# Designing a nanobody against a bacterial DUF977 family protein

The target, a DUF977 family protein: MPRPKTHKERTLLIAWIIEMVKKHGHATTKDIAAMFGLHRSTAEKYIRVAVERGNLIRHGRCGIFRDQRAVIDFDMERYTHRGTSE

The starting nanobody, numbered sequentially along its chain: EVQLLESGGGEVQPGGSLRLSCAASGFTVSEYMMHWYRQAPGKQREWVSTILTIGITGYAESVKGRFTISRDNAKNTLYLQMSSLRAEDTAVYYCARMSYSPKPHLVWGQGTLVTVKP

Backbone model:
Amino acid sequence: MPRPKTHKERTLLIAWIIEMVKKHGHATTKDIAAMFGLHRSTAEKYIRVAVERGNLIRHGRCGIFRDQRAVIDFDMERYTHRGTSE
Amino acid sequence: EVQLLESGGGEVQPGGSLRLSCAASGFTVSEYMMHWYRQAPGKQREWVSTILTIGITGYAESVKGRFTISRDNAKNTLYLQMSSLRAEDTAVYYCARMSYSPKPHLVWGQGTLVTVKP
Repeated sequence: MPRPKTHKERTLLIAWIIEMVKKHGHATTKDIAAMFGLHRSTAEKYIRVAVERGNLIRHGRCGIFRDQRAVIDFDMERYTHRGTSE
Repeated sequence: EVQLLESGGGEVQPGGSLRLSCAASGFTVSEYMMHWYRQAPGKQREWVSTILTIGITGYAESVKGRFTISRDNAKNTLYLQMSSLRAEDTAVYYCARMSYSPKPHLVWGQGTLVTVKP
């Protein structure tokens, strides 16, 4: 999808980001910027809206996540074992 | 296995109409983001339209107002209704599904040729 120029196109892009993260569980700013042909700063603007509207979770520099479970699963795979918080 | 089978292409005069179909198997069409792309001879494959699982649709500027994406969940089929066709719409049209493993990517059908003759 090319860079959106209208309100409707921006709404579609934001909805696409939300759906992708909910289905996949995780996406980085780089992945989203590359997928839509966006500069990183532009992608961050849309990601901020997507996080807010989609109730997604920003996890530092690791990207955006579907929910807290997805964050925990990501951390468990990337780092040493830590007990799962209740 | 995931399969996408496009049909409905053919020759049409400028101003004419066609409806493309994409019969899906191995997955439920309504559970995935679905897309139409096209590739004209000597050009890169370009995005035409998208329908999200929640029903939101989007179109490339060059086809807005002339093309309509839709799906029939009972037939597990994606459609592209094309009207007011122009010579520049001549291309092979591809159905695509968003897939996520191992990384986000598109799964493609074989394509159906649309030729708009002068």

Every structure and outcome here is computed, and no binding has been measured.

## Trial 1

Binder Tyr100 rests against target Met20, Lys23 and His24, Gly58 grazes target Leu12, and Thr57 has no steady contact. What does T57Y/G58I/Y100W do?

Prediction: The set is predicted to be harmful. The nanobody has no reliable placement, so there are no new contacts to explain why.

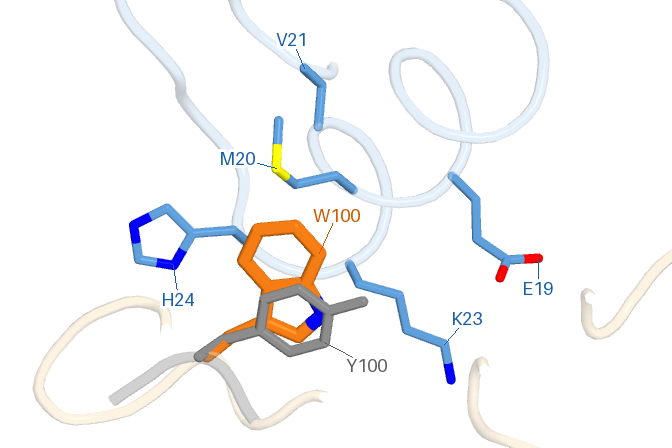
Y100W near target Met20, Lys23 and His24, with the old side chain gray, the new one orange and target residues blue. These views use one predicted model apiece and draw its polar contacts as dashes; the text follows the consensus of the predictions, so the two can differ.

## Trial 2

Binder Leu52 lies against target Leu12, Ala15 and Trp16, and binder Ile56 brushes the first two. How does the starting design take L52P/I56Q/G58F/Y100W?

Prediction: These mutations are predicted to be damaging, leaving the binding mode uncertain. Proline may distort the CDR2 loop, though its effect is not isolated.

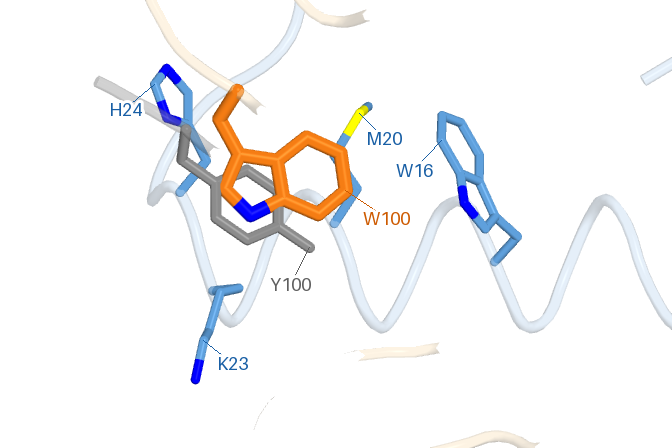
Y100W beside target Trp16, Met20, Lys23 and His24.

## Trial 3

Binder Met33 touches target Trp16, Glu19 and Met20, while binder Ile54 just reaches that glutamate. What about M33E/L52V/I54N/G58A?

Prediction: This is predicted to be harmful, and no dependable complex emerges. A negative charge near target Glu19 is one plausible cause.

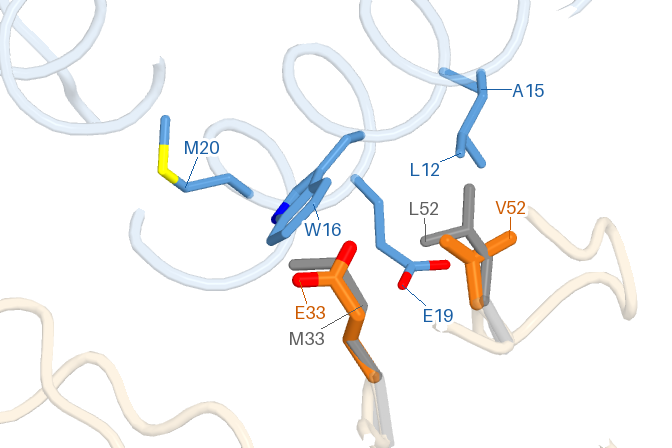
M33E/L52V with target Leu12, Trp16, Glu19 and Met20.

## Trial 4

Binder Glu31 makes a backbone hydrogen bond to target Lys23, Thr53 hydrogen-bonds to target Glu19, and Pro104 skims target Met35. What follows from E31K/L52P/T53V/P104S?

Prediction: The combination is predicted to be damaging. Its placement is unclear, perhaps partly because valine lacks threonine's hydrogen-bonding hydroxyl.

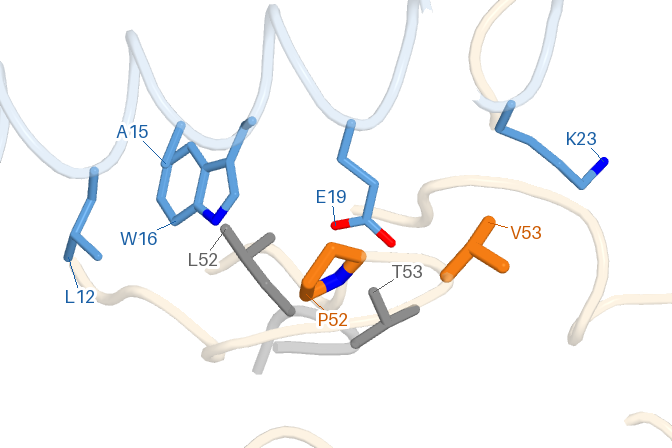
L52P/T53V facing target Leu12, Ala15, Trp16 and Glu19.

## Trial 5

Binder Ile54 and Tyr59 lightly touch target Glu19 and Glu9, respectively. How does I54L/Y59R/Y100N fare?

Prediction: It is predicted to be harmful, with no settled interface. Asparagine may be too small and polar to replace a ring against target Met20.

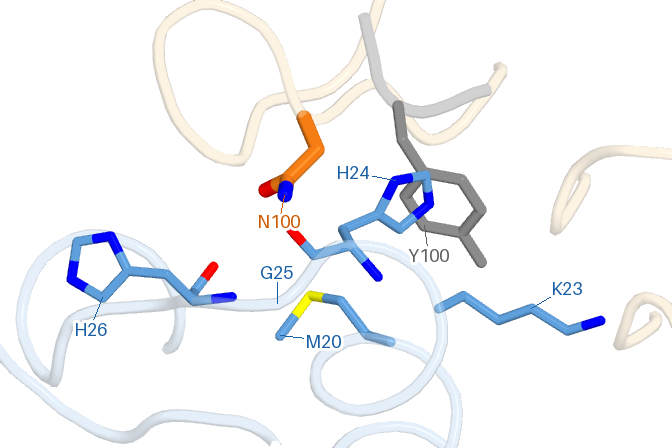
Y100N near target Met20, Lys23 and His24.

## Trial 6

Binder Glu31, Thr53 and Gly58 sit by target Lys23, Glu19 and Leu12, respectively. What happens with E31S/T53S/G58E?

Prediction: The mutations are predicted to be damaging, and the docking is uncertain. Serine keeps a hydroxyl at position 53, but that is evidently not enough in this company.

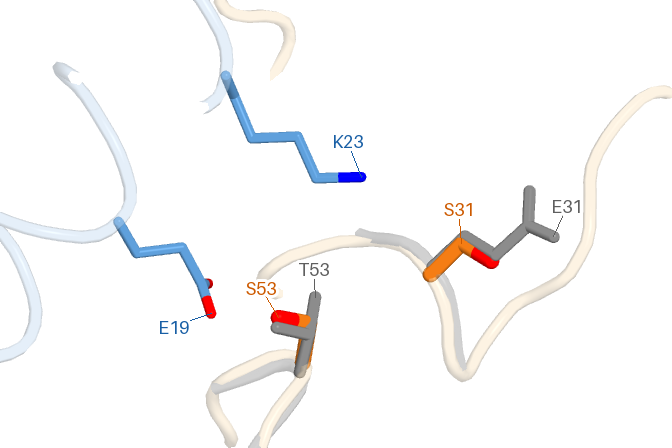
E31S/T53S beside target Glu19 and Lys23.

## Trial 7

Binder Leu52 and Thr53 cover the target helix from Leu12 to Glu19. Where does L52F/T53Y/Y59F lead?

Prediction: It is predicted to be harmful, so the starting design remains the running best. No trustworthy arrangement appears, possibly because two added rings crowd the helix.

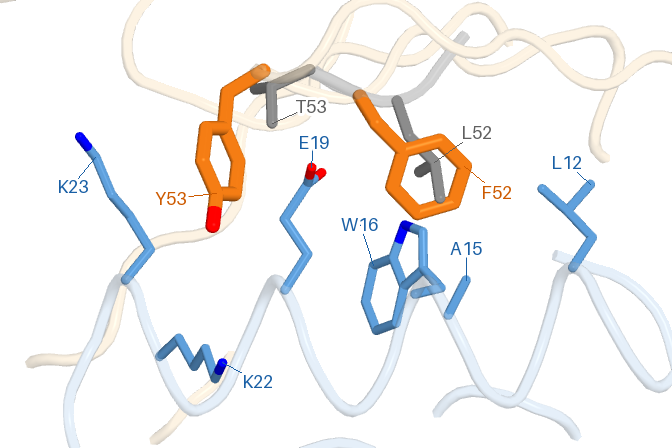
L52F/T53Y against target Leu12, Ala15, Trp16 and Glu19.

## Trial 8

Binder Thr57 in CDR2 and Ser99, Pro102 and Leu106 in CDR3 all lack steady target contacts. What does T57I/S99D/P102G/L106W do?

Prediction: The set is predicted to be highly advantageous, and all four mutations enter the running best. Binder Trp106 and Thr50 now meet target Trp16, and binder Gly102 grazes target Asp31. Binder Tyr100 leaves target Lys23, reaches Ala27 and hydrogen-bonds to Asp31, while binder Ile57 and Asp99 have no steady partner.

The large new ring may help bury the target's tryptophan, and glycine may let the loop settle differently, but no single mutation can take the credit.

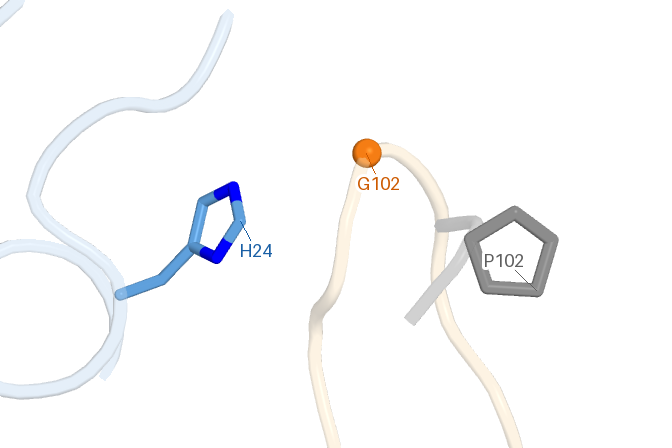
P102G near target His24.

## Trial 9

In the new running best, Lys103 brushes target Asp31, while binder Ser101 and His105 make no lasting contact. What comes of S101Y/K103R/H105R?

Prediction: This is predicted to be helpful, and all three mutations are carried forward. Binder Tyr101 now leans on target His24, whereas neither arginine adds a contact. The meeting of the two rings is a likely contributor, though it is not tested alone.

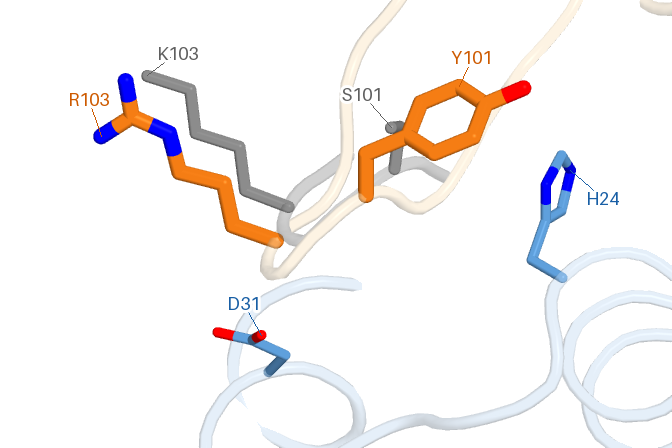
S101Y/K103R with target His24 and Asp31.

## Trial 10

Binder Met98 touches target Trp16, Met20 and Met35. Binder Asp99 now meets target His24, Arg103 skims target Asp31, and Trp106 rests on target Trp16. How does M98Q/D99S/R103K/W106L compare?

Prediction: It is predicted to be very damaging. Binder Gln98 hydrogen-bonds to target Trp16, but the methionine's packing is gone, binder Leu106 has no steady contact, and Ser99 only grazes target His24. One polar bond probably cannot repay so much lost nonpolar contact.

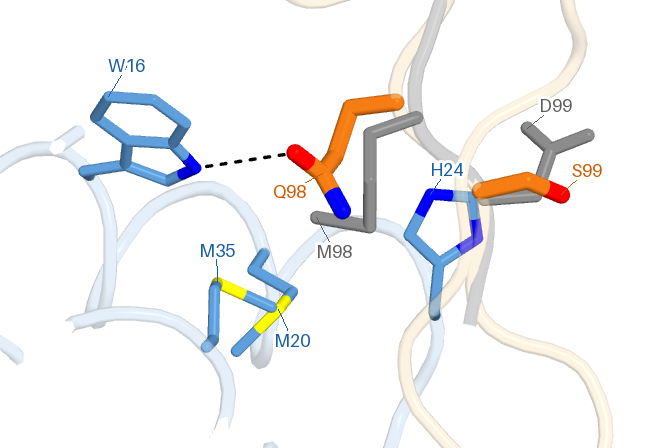
M98Q/D99S among target Trp16, Met20, His24 and Met35.

## Trial 11

Binder Tyr100 lies among target Met20, His24, His26 and Ala27, hydrogen-bonding to Asp31 and the Thr28 backbone. What is the effect of M33L/T53S/G58D/Y100L?

Prediction: The effect is predicted to be severely harmful, with no reliable complex. Leucine cannot make the tyrosine's side-chain hydrogen bonds, which may account for part of the loss.

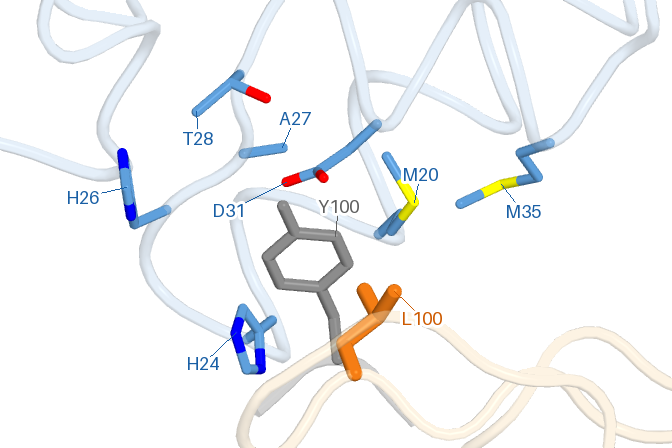
Y100L amid target Met20, His24, Thr28 and Asp31.

## Trial 12

Binder Tyr32 touches target Lys23, and Met33 spans target Trp16, Glu19 and Met20. What should we expect from Y32W/M33E/R103K?

Prediction: These mutations are predicted to be strongly damaging. Binder Trp32 adds target His24, but Glu33 keeps only its packing against target Trp16 and sits close to the negative Glu19. Binder Tyr100 also loses its bond to target Thr28. Repulsion and poorer packing plausibly outweigh the added contact.

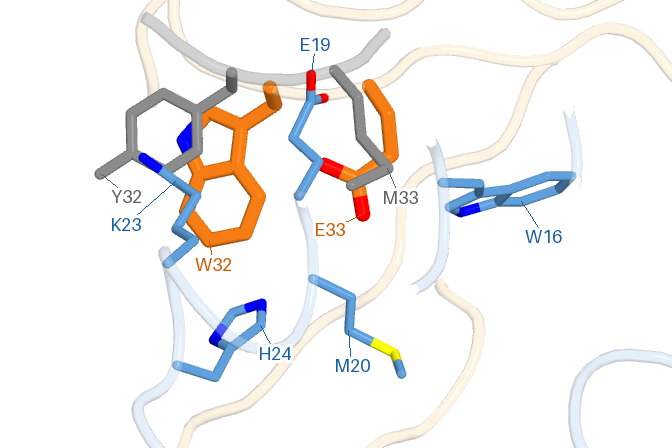
Y32W/M33E near target Trp16, Glu19, Lys23 and His24.

## Trial 13

Binder Thr53 and Tyr100 hydrogen-bond to target Glu19 and Asp31, respectively. How does T53R/G58F/Y100L turn out?

Prediction: It is predicted to be very harmful, and the nanobody's position is unresolved. Although arginine complements glutamate in charge, it may be too long here, and the tyrosine is lost as well.

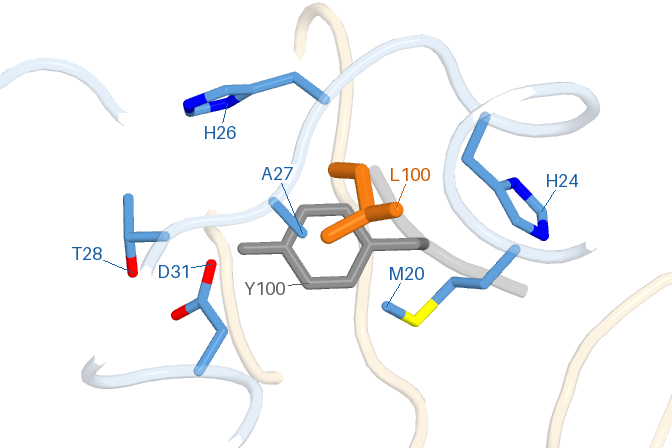
Y100L beside target His24, His26, Ala27 and Asp31.

## Trial 14

Binder Tyr32 meets target Lys23, while binder Asp99 and Tyr100 share target His24. What happens with Y32Q/D99L/Y100T?

Prediction: The set is predicted to be highly damaging. Binder Gln32 and Leu99 make no steady contact, and Thr100 reaches only target Lys23 and His24. Threonine's hydroxyl probably sits too near its own backbone to reach target Thr28 and Asp31.

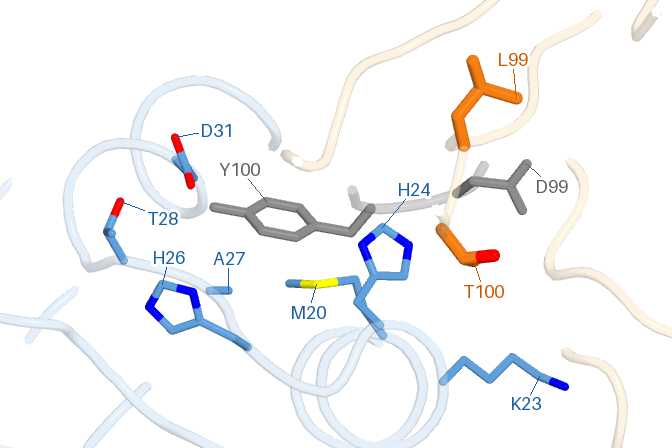
D99L/Y100T with target Lys23, His24, Thr28 and Asp31.

## Trial 15

Binder Ile56, Asp99 and Trp106 rest on target Leu12, His24 and Trp16, respectively. What does I56T/D99S/W106L bring?

Prediction: This is predicted to be strongly harmful. All three contacts weaken or vanish, and binder Tyr100 trades target His26 and Ala27 for Lys23. CDR3 seems to rearrange, and its new contacts with target His24 apparently do not compensate.

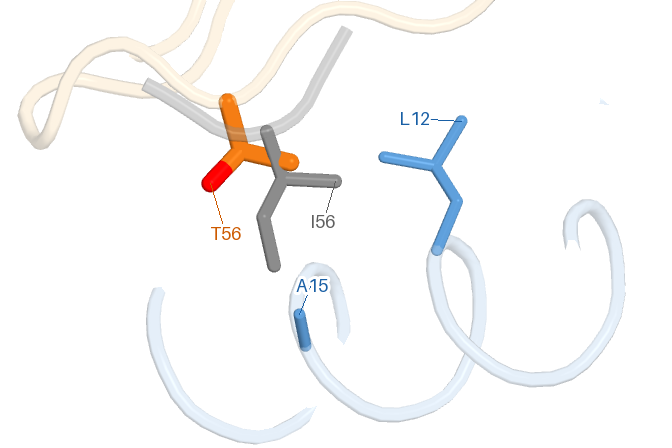
I56T near target Leu12 and Ala15.

## Trial 16

Binder Leu52 covers target Leu12, Ala15, Trp16 and Glu19, and Pro104 lies against target Asp31 and Met35. What about L52G/D99L/P104I?

Prediction: The combination is predicted to be severely damaging. Binder Ile104 keeps the proline's partners, but Gly52 hardly reaches the helix and Leu99 loses target His24. Removing the side chain at position 52 probably leaves a gap.

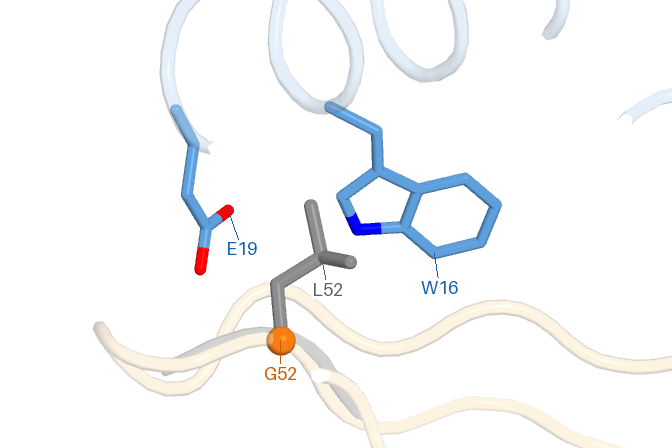
L52G facing target Trp16 and Glu19.

## Trial 17

Binder Thr53 holds target Glu19 through both backbone and side chain, while binder Arg103 and Pro104 border target Asp31. How does T53V/R103Y/P104S fare?

Prediction: It is predicted to be very harmful, with no convincing placement. Losing the threonine's hydroxyl or the proline's packing could each contribute.

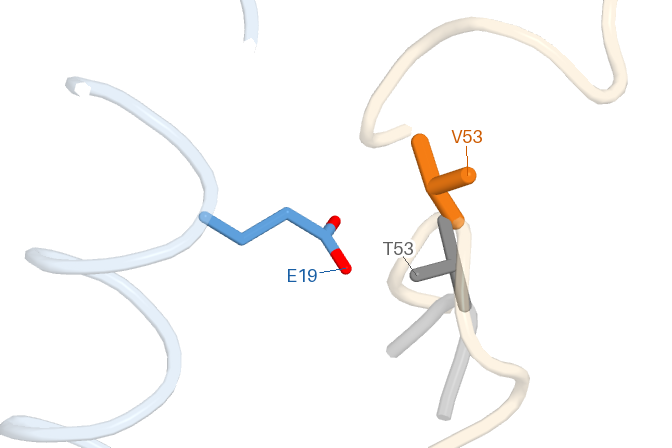
T53V beside target Glu19.

## Trial 18

Binder His35 touches target Trp16, and binder Asp99 and Tyr100 both contact target His24. What follows from H35Y/D99S/Y100N?

Prediction: These mutations are predicted to be highly damaging. The complex is too uncertain for contacts to explain it, though every tested replacement of binder Tyr100 accompanies a setback.

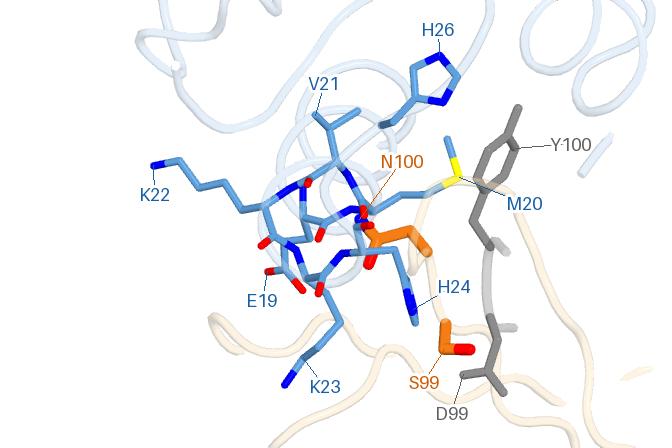
D99S/Y100N near target Met20, Lys23, His24 and His26.

## Trial 19

Binder Arg103 only skims target Asp31, while binder Asp99 and Trp106 meet target His24 and Trp16. What does D99S/R103K/W106L do?

Prediction: The set is predicted to be strongly harmful. Binder Lys103 forms a salt bridge with target Asp31, but binder Ser99 and Leu106 lose their contacts, and Tyr100 exchanges target His26 for Lys23. The resemblance to trial 15 suggests that binder Asp99, Trp106 or both help position CDR3.

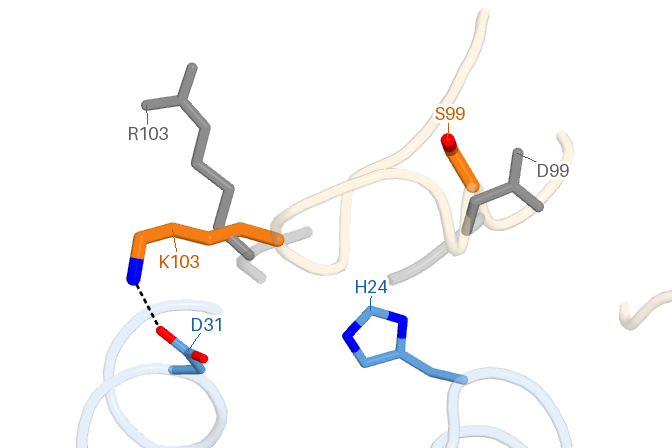
D99S/R103K with target His24 and Asp31.

## What this target wants

The best design overall comes from trial 9 and carries T57I/S99D/S101Y/P102G/K103R/H105R/L106W. Its modelled interface is confident, and together these mutations are predicted to be highly advantageous over the start.

Its sequence: EVQLLESGGGEVQPGGSLRLSCAASGFTVSEYMMHWYRQAPGKQREWVSTILTIGIIGYAESVKGRFTISRDNAKNTLYLQMSSLRAEDTAVYYCARMDYYGRPRWVWGQGTLVTVKP

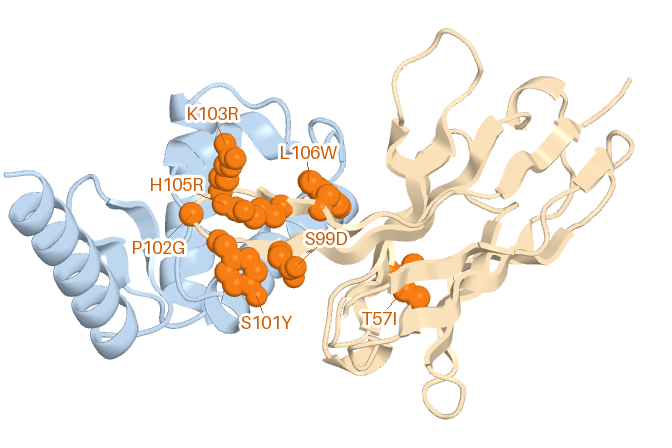
The final complex, with the target pale blue, the binder pale orange and side chains that differ from the start as orange spheres.

The predictions favor a largely nonpolar cover over target Leu12, Trp16 and Met20, supplied by binder Met33, His35, Trp47, Leu52, Met98 and Trp106. Beside it, they favor a small hydrogen-bond donor, binder Thr53, facing target Glu19. In CDR3, they favor Tyr100 reaching target Thr28 and Asp31, binder Asp99 and Tyr101 against target His24, and binder Pro104 against target Met35.

Because mutations come in groups, each preference is an inference. Within that limit, the predictions argue against a negative charge at binder position 33, rings or lost side-chain contacts at 52 and 53, and replacing Tyr100. They also disfavor giving up packing around target Trp16 in exchange for a hydrogen bond or salt bridge.